The target was FabZ, the 3-hydroxyacyl-[acyl-carrier-protein] dehydratase of Ruthia magnifica subsp. Calyptogena magnifica: MSIQDVKNYLPHRYPFLLIDRVLELEIGKSIVALKNVTFNEPQFTGHFPEQPIMPGVMIVEALAQATGILAFKSEAGKPIDGQIYMLVGIDKVRFKRMVEPGDQLRLEVEVITIKRGIWKFKCKATVDNQIITSAELMCTQRTAG

The starting design was a 63-residue minibinder: FFGYELTGPKALLVFNALARILRLAMRSREAAIREGEEFLRENPLTPDHREIVERDVEFVRRQ

Here is the predicted structure of the unmutated complex.
Amino acid sequence: MSIQDVKNYLPHRYPFLLIDRVLELEIGKSIVALKNVTFNEPQFTGHFPEQPIMPGVMIVEALAQATGILAFKSEAGKPIDGQIYMLVGIDKVRFKRMVEPGDQLRLEVEVITIKRGIWKFKCKATVDNQIITSAELMCTQRTAG
Amino acid sequence: FFGYELTGPKALLVFNALARILRLAMRSREAAIREGEEFLRENPLTPDHREIVERDVEFVRRQ
């Protein structure tokens, strides 16, 4: 799944669309996506001018965007159809290692449960096969209204 | 690190605060610091959550 395909499933645009590519997708089960971290990204103007470090909240946001692609692909809804995707919970977020420009984040997401329209995911981000962030995310889709 | 863990019922609240501090830091160090200090003042947090926010604010101060 290329960036053009990704734009059909996420409403985010520059500079907030973080997913560069989808590598693997299993409907209703899992997704693996990529985020390339480059020095010319806008967050590095303030985080931090003397030591560029990818903010942990953006790593979690990238994981949330991957969950959104999986959820929309697994159901008939899309942002262009008036559906919005909301992060409604996070838990067990662990930041194990710093991420710097030059790193490539592998964003791995698995569905844990789907109950009453709420999707729960087990998520991890890796760089060079080392886990740098793990989290549980809960999201829902609703009609924009 | 980064052995930090963001967990519990206020995890999303803290996450959203960290995101606001980041967005402000891209425009104004002073605004980001003020936002973080106000959040810490206005919200009862566990010691772990407080430390997470305080470290982000301190990183902004030292830049």

The site combined an exposed strand edge with a largely hydrophobic surface beside it. The binder's short strand, Y4 to L6, paired with the target backbone from K92 to F95. Its first helix lay across target L87, V88, I90, V57 and V60 and ran on toward P42 and Q43, while its C-terminal end met target F48 and P49. All structures and binding outcomes described here were computed, and none was measured in an experiment.

Trial 1 made Y4E in the binder's strand, where the tyrosine's backbone was hydrogen-bonded to that of target F95. Predicted affinity was essentially unchanged, and the substitution was not kept. E4 only grazed target V93, R94 and F95, and binder E5 lost its salt bridge to target R94. Binder F2 picked up a backbone bond to target F95, which may have compensated.

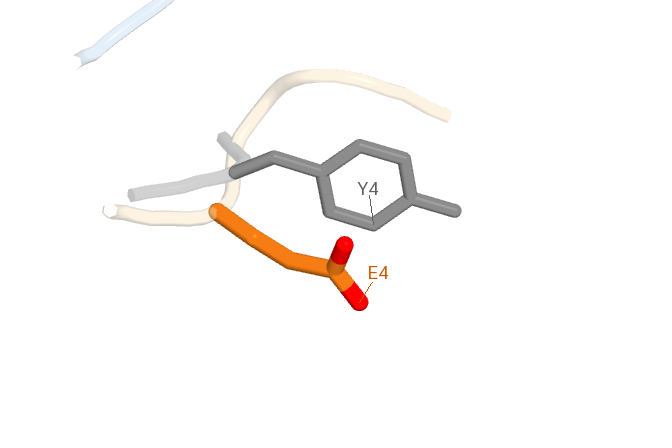
Binder substitution Y4E, with no target residue near enough to draw; close-ups show the old side chain in gray, the new one in orange and any target residues in blue. These views use one predicted model apiece and draw its polar contacts as dashes; the description keeps to bonds found in a majority of the models.

Trial 2 introduced A19M/L22H into the binder's first helix. A19 had scarcely reached target V57, while L22 rested against target H47, P55 and M58. The pair was predicted to bind more tightly and became the best design so far. M19 extended to target V57, M58 and E61, and H22 lay against target P55 and V57. Binder F15 and R23 also gained contacts, with target E61 and F16 respectively. The long, flexible methionine probably filled space that alanine had left empty, though the histidine may have shared in the gain.

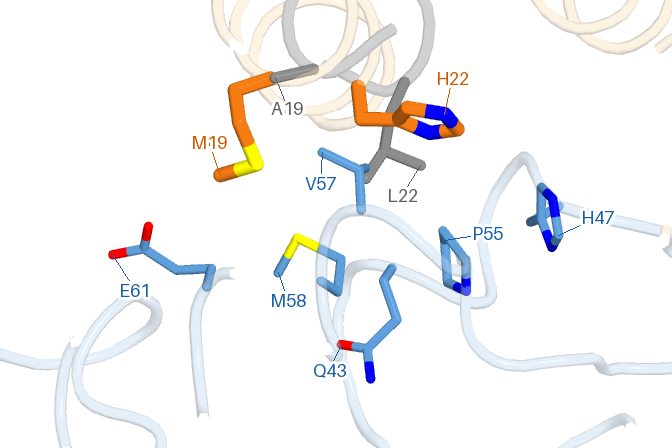
Binder substitutions A19M/L22H with target Q43, H47, P55, V57, M58 and E61.

In trial 3, T7K/R23F replaced a loop threonine hydrogen-bonded to target D91 and a helix arginine that leaned on target F16. Predicted affinity decreased, and the pair was dropped. The binder could not be placed reliably, so there were no new contacts to interpret. Losing the threonine's hydrogen bond or the arginine's charge could have contributed.

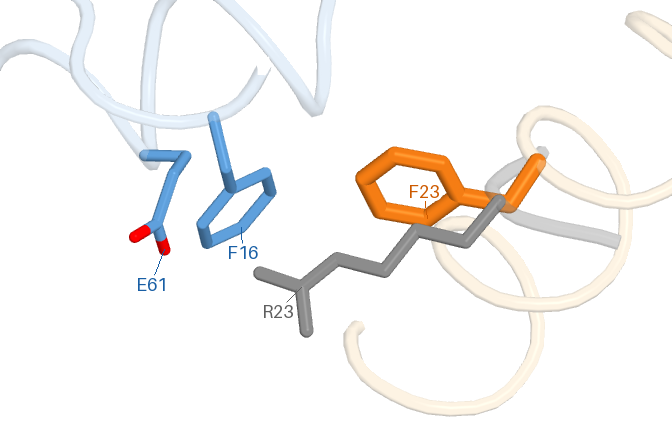
Binder substitution R23F with target F16 and E61.

Trial 4 tested G8Y/L12V. The backbone of binder G8 had formed a hydrogen bond with target D91, and binder L12 had covered target L87, V88 and I90. This variant was far inferior by the score and was discarded. Its position on the target was too uncertain to read. A tyrosine may have fitted poorly in the turn between strand and helix, where glycine allows unusual backbone angles, and valine is both shorter than leucine and less suited to a helix.

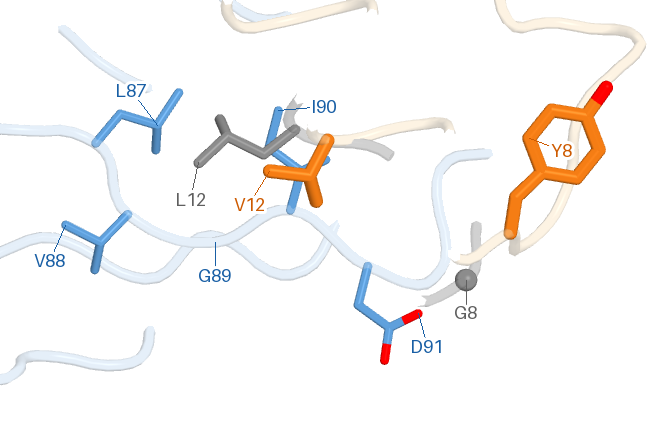
Binder substitutions G8Y/L12V with target L87, V88, G89, I90 and D91.

Trial 5 made T46S at a binder loop position with no persistent target contact. Predicted binding stayed about level, so threonine was retained. S46 likewise made no lasting contact, and although some packing shifted elsewhere, removing a methyl group outside the interface apparently mattered little.

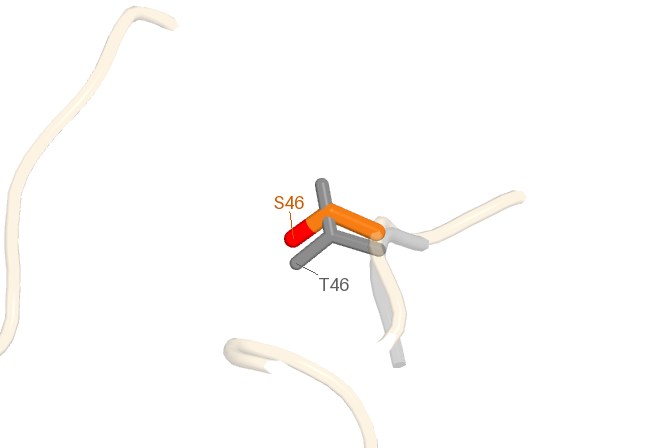
Binder substitution T46S, with no target residue within drawing distance.

Trial 6 applied L12I/R23W to the first helix, where the leucine touched target L87, V88 and I90 and the arginine touched target F16. The combination was predicted to diminish binding and was set aside. I12 kept target L87 and V88 but met G89 in place of I90, while W23 still reached only target F16. The branched isoleucine may have fitted the strand less well, or the tryptophan may have added bulk without useful packing. Both trials with an aromatic at binder position 23 fared worse, but each carried a second substitution.

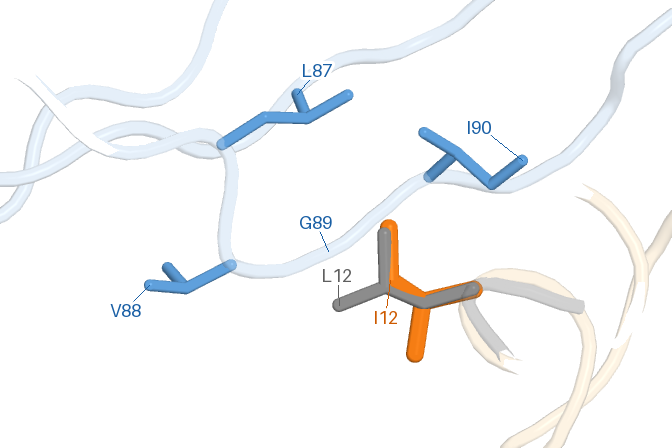
Binder substitution L12I with target L87, V88, G89 and I90.

Trial 7 made F59L in the binder's third helix, where the ring lay against target F48. Predicted affinity hardly moved, and F59 stayed. Leucine touched the same target residue, suggesting that a smaller nonpolar side chain could serve there about as well as an aromatic one.

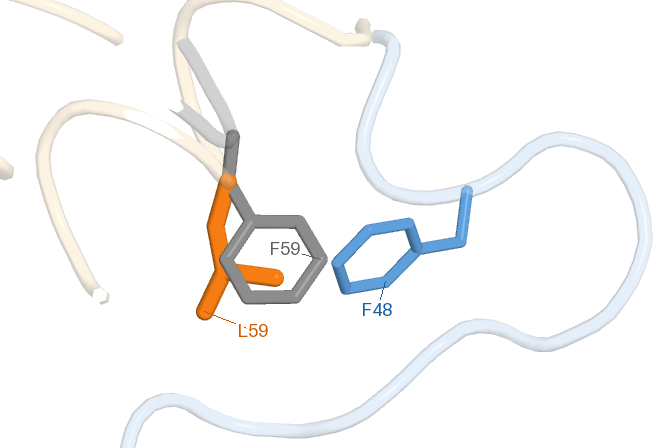
Binder substitution F59L with target F48.

Trial 8 changed the binder's N-terminal residue with F1Q. In the best design so far, that phenylalanine sat against target I53 and P55. Predicted affinity increased greatly, and the substitution was carried forward. Q1 had no consistent partner on the target, binder M26 gained contact with target M58, and binder F2 lost target M98. These contacts did not explain so large a gain. One possibility is that the terminal ring had hindered the seating of the rest of the binder.

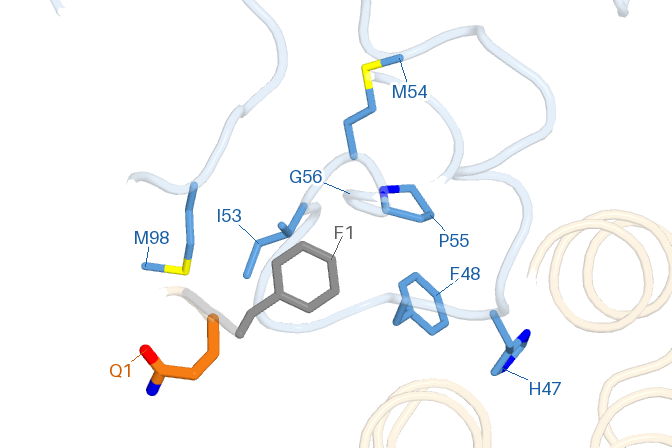
Binder substitution F1Q with target H47, F48, I53, M54, P55, G56 and M98.

In trial 9, G3P/M26L replaced a glycine that shared a backbone hydrogen bond with target F95 and a methionine that touched target P42, Q43 and M58. The result was superior by the score and became the best design so far. P3 only brushed target F95 and K96, but neighboring binder F2 gained contact with target F95 and M98. L26 settled against target P15, F16 and P42, and binder T7 traded its bond to target D91 for contact with K92. Proline may have stiffened the approach to the strand, and leucine may have suited the nonpolar patch; their effects could not be separated.

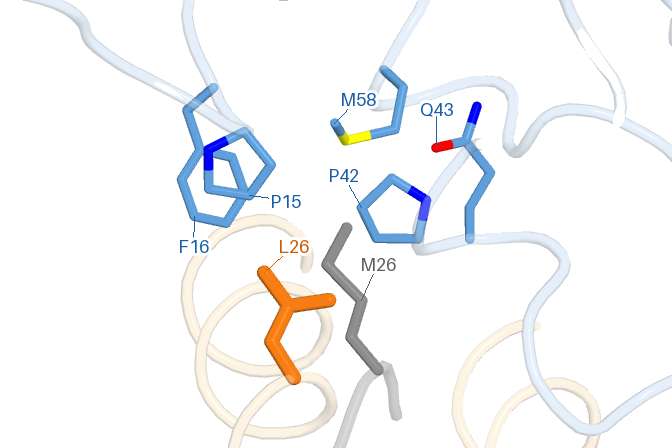
Binder substitution M26L with target P15, F16, P42, Q43 and M58.

Trial 10 tried M19R/Q63H. Binder M19 had lain against target V57, M58 and E61, and binder Q63 had been hydrogen-bonded to the backbone of target Q43. The variant was predicted to bind more weakly and was not adopted. Binder R19 and R23 both formed salt bridges with target E61, while H63 made a backbone bond to target H47 and touched P49. The new polar contacts may not have repaid the loss of methionine's hydrophobic packing, since moving charged groups out of water is costly.

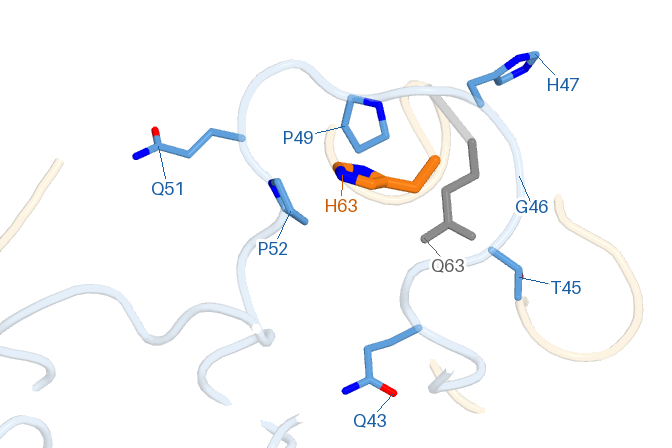
Binder substitution Q63H with target Q43, T45, G46, H47, P49, Q51 and P52.

Trial 11 made F15L/M19A in the middle of the first helix. The phenylalanine had spanned target V57, V60, E61, L87 and I90, next to the methionine on target V57, M58 and E61. Predicted affinity decreased sharply, and both residues were left as they were. No dependable model of the complex emerged. Shrinking two neighboring side chains probably hollowed out the center of the interface.

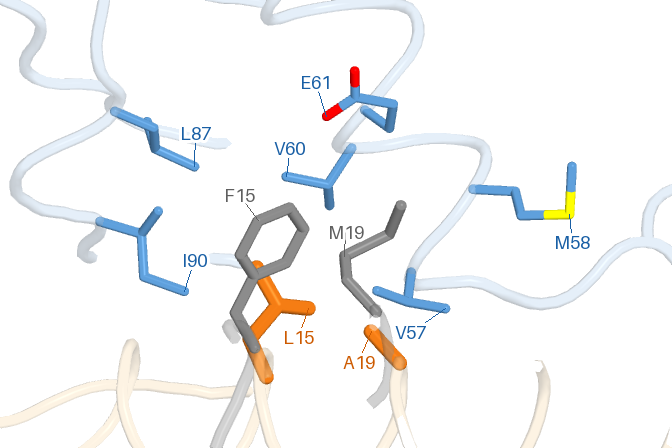
Binder substitutions F15L/M19A with target V57, M58, V60, E61, L87 and I90.

Trial 12 tested L12Y alone, at the leucine covering target L87, V88 and I90. The design was about equal by the score, so leucine remained. Y12 preserved those contacts, added target G89 and formed a hydrogen bond to the backbone of target L87. Elsewhere, binder E5 lost its salt bridge to target R94 and binder L26 lost target P15. There appeared to be room for a ring, with gains and losses perhaps cancelling.

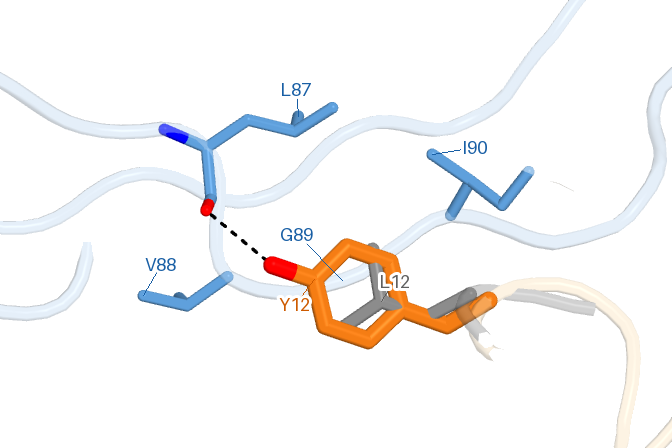
Binder substitution L12Y with target L87, V88, G89 and I90.

Trial 13 restored two starting residues with M19A/L26M. Binder M19 had contacted target V57, M58 and E61, and binder L26 had contacted target P15, F16 and P42. This design was predicted to bind much more weakly and was rejected. A19 made only glancing contact with target V57, and M26 held only target P42. Thinner packing at both positions was the likely cause, and a new salt bridge from binder R23 to target E61 did not rescue it.

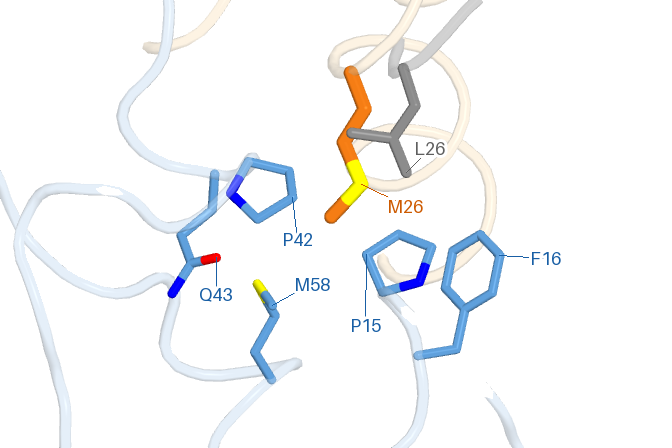
Binder substitution L26M with target P15, F16, P42, Q43 and M58.

Trial 14 introduced P3W/Y4M. The proline had lightly touched target F95 and K96, and the tyrosine had both rested on target F95 and paired with its backbone. The substitutions were predicted to diminish binding and were not kept. W3 hydrogen-bonded to the backbone of target F95 and lay against F95, K96 and M98, while M4 preserved the tyrosine's contacts. Binder F2, however, left target F95, R97 and M98 for R94. The tryptophan may have displaced its neighbor, and losing proline's rigidity or the tyrosine ring could also have counted.

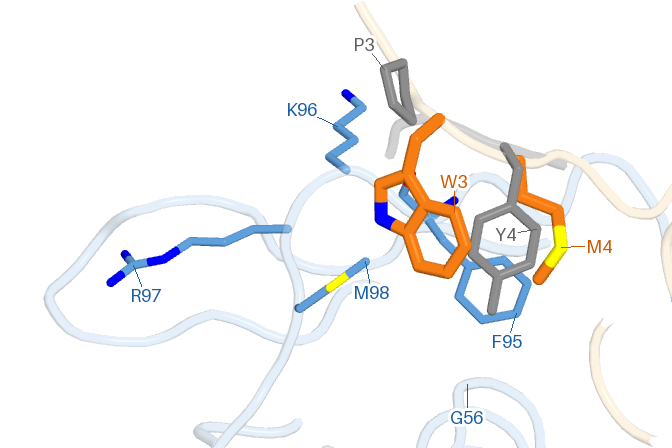
Binder substitutions P3W/Y4M with target G56, F95, K96, R97 and M98.

The best design overall came from trial 9, carried F1Q/G3P/A19M/L22H/M26L and was predicted to bind far more tightly than the start, with a confidently modelled interface: QFPYELTGPKALLVFNALMRIHRLALRSREAAIREGEEFLRENPLTPDHREIVERDVEFVRRQ

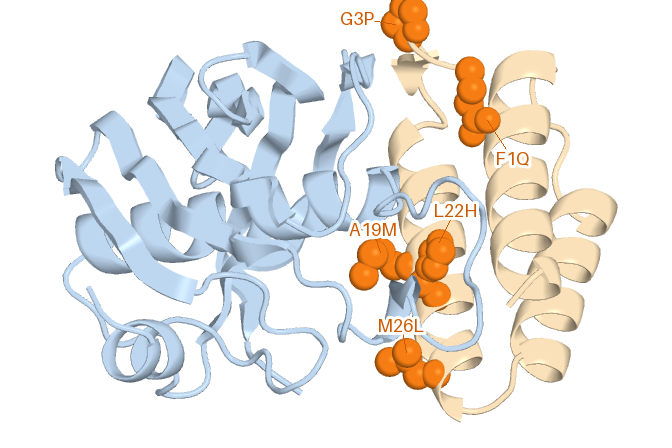
The whole final complex, with the target in pale blue, the binder in pale orange and side chains that differ from the start as orange spheres.

Against this target, the predictions favored a hydrophobic helix face beside a short paired strand. On the helix, that meant leucine or tyrosine at binder position 12 over target L87 to I90, and the large nonpolar F15 and M19 around target V57. Binder H22 lay by target P55, and binder L26 on target P15, F16 and P42. Support for positions 15, 19, 22 and 26 came only from paired substitutions. Along the target's strand edge, binder Y4, L6 and G8 supplied backbone hydrogen bonds, with binder F2 covering target F95 to M98 and a proline following it. The clearest single preference was for glutamine over phenylalanine at binder position 1, while positions 46 and 59 tolerated conservative changes.

The predictions disfavored variants that put alanine or arginine at binder position 19, aromatics at 3, 8 or 23, or valine or isoleucine at 12, although each was tested alongside another substitution. Added hydrogen bonds and salt bridges were a poor guide to predicted affinity, and they did not make up for lost packing along the helix.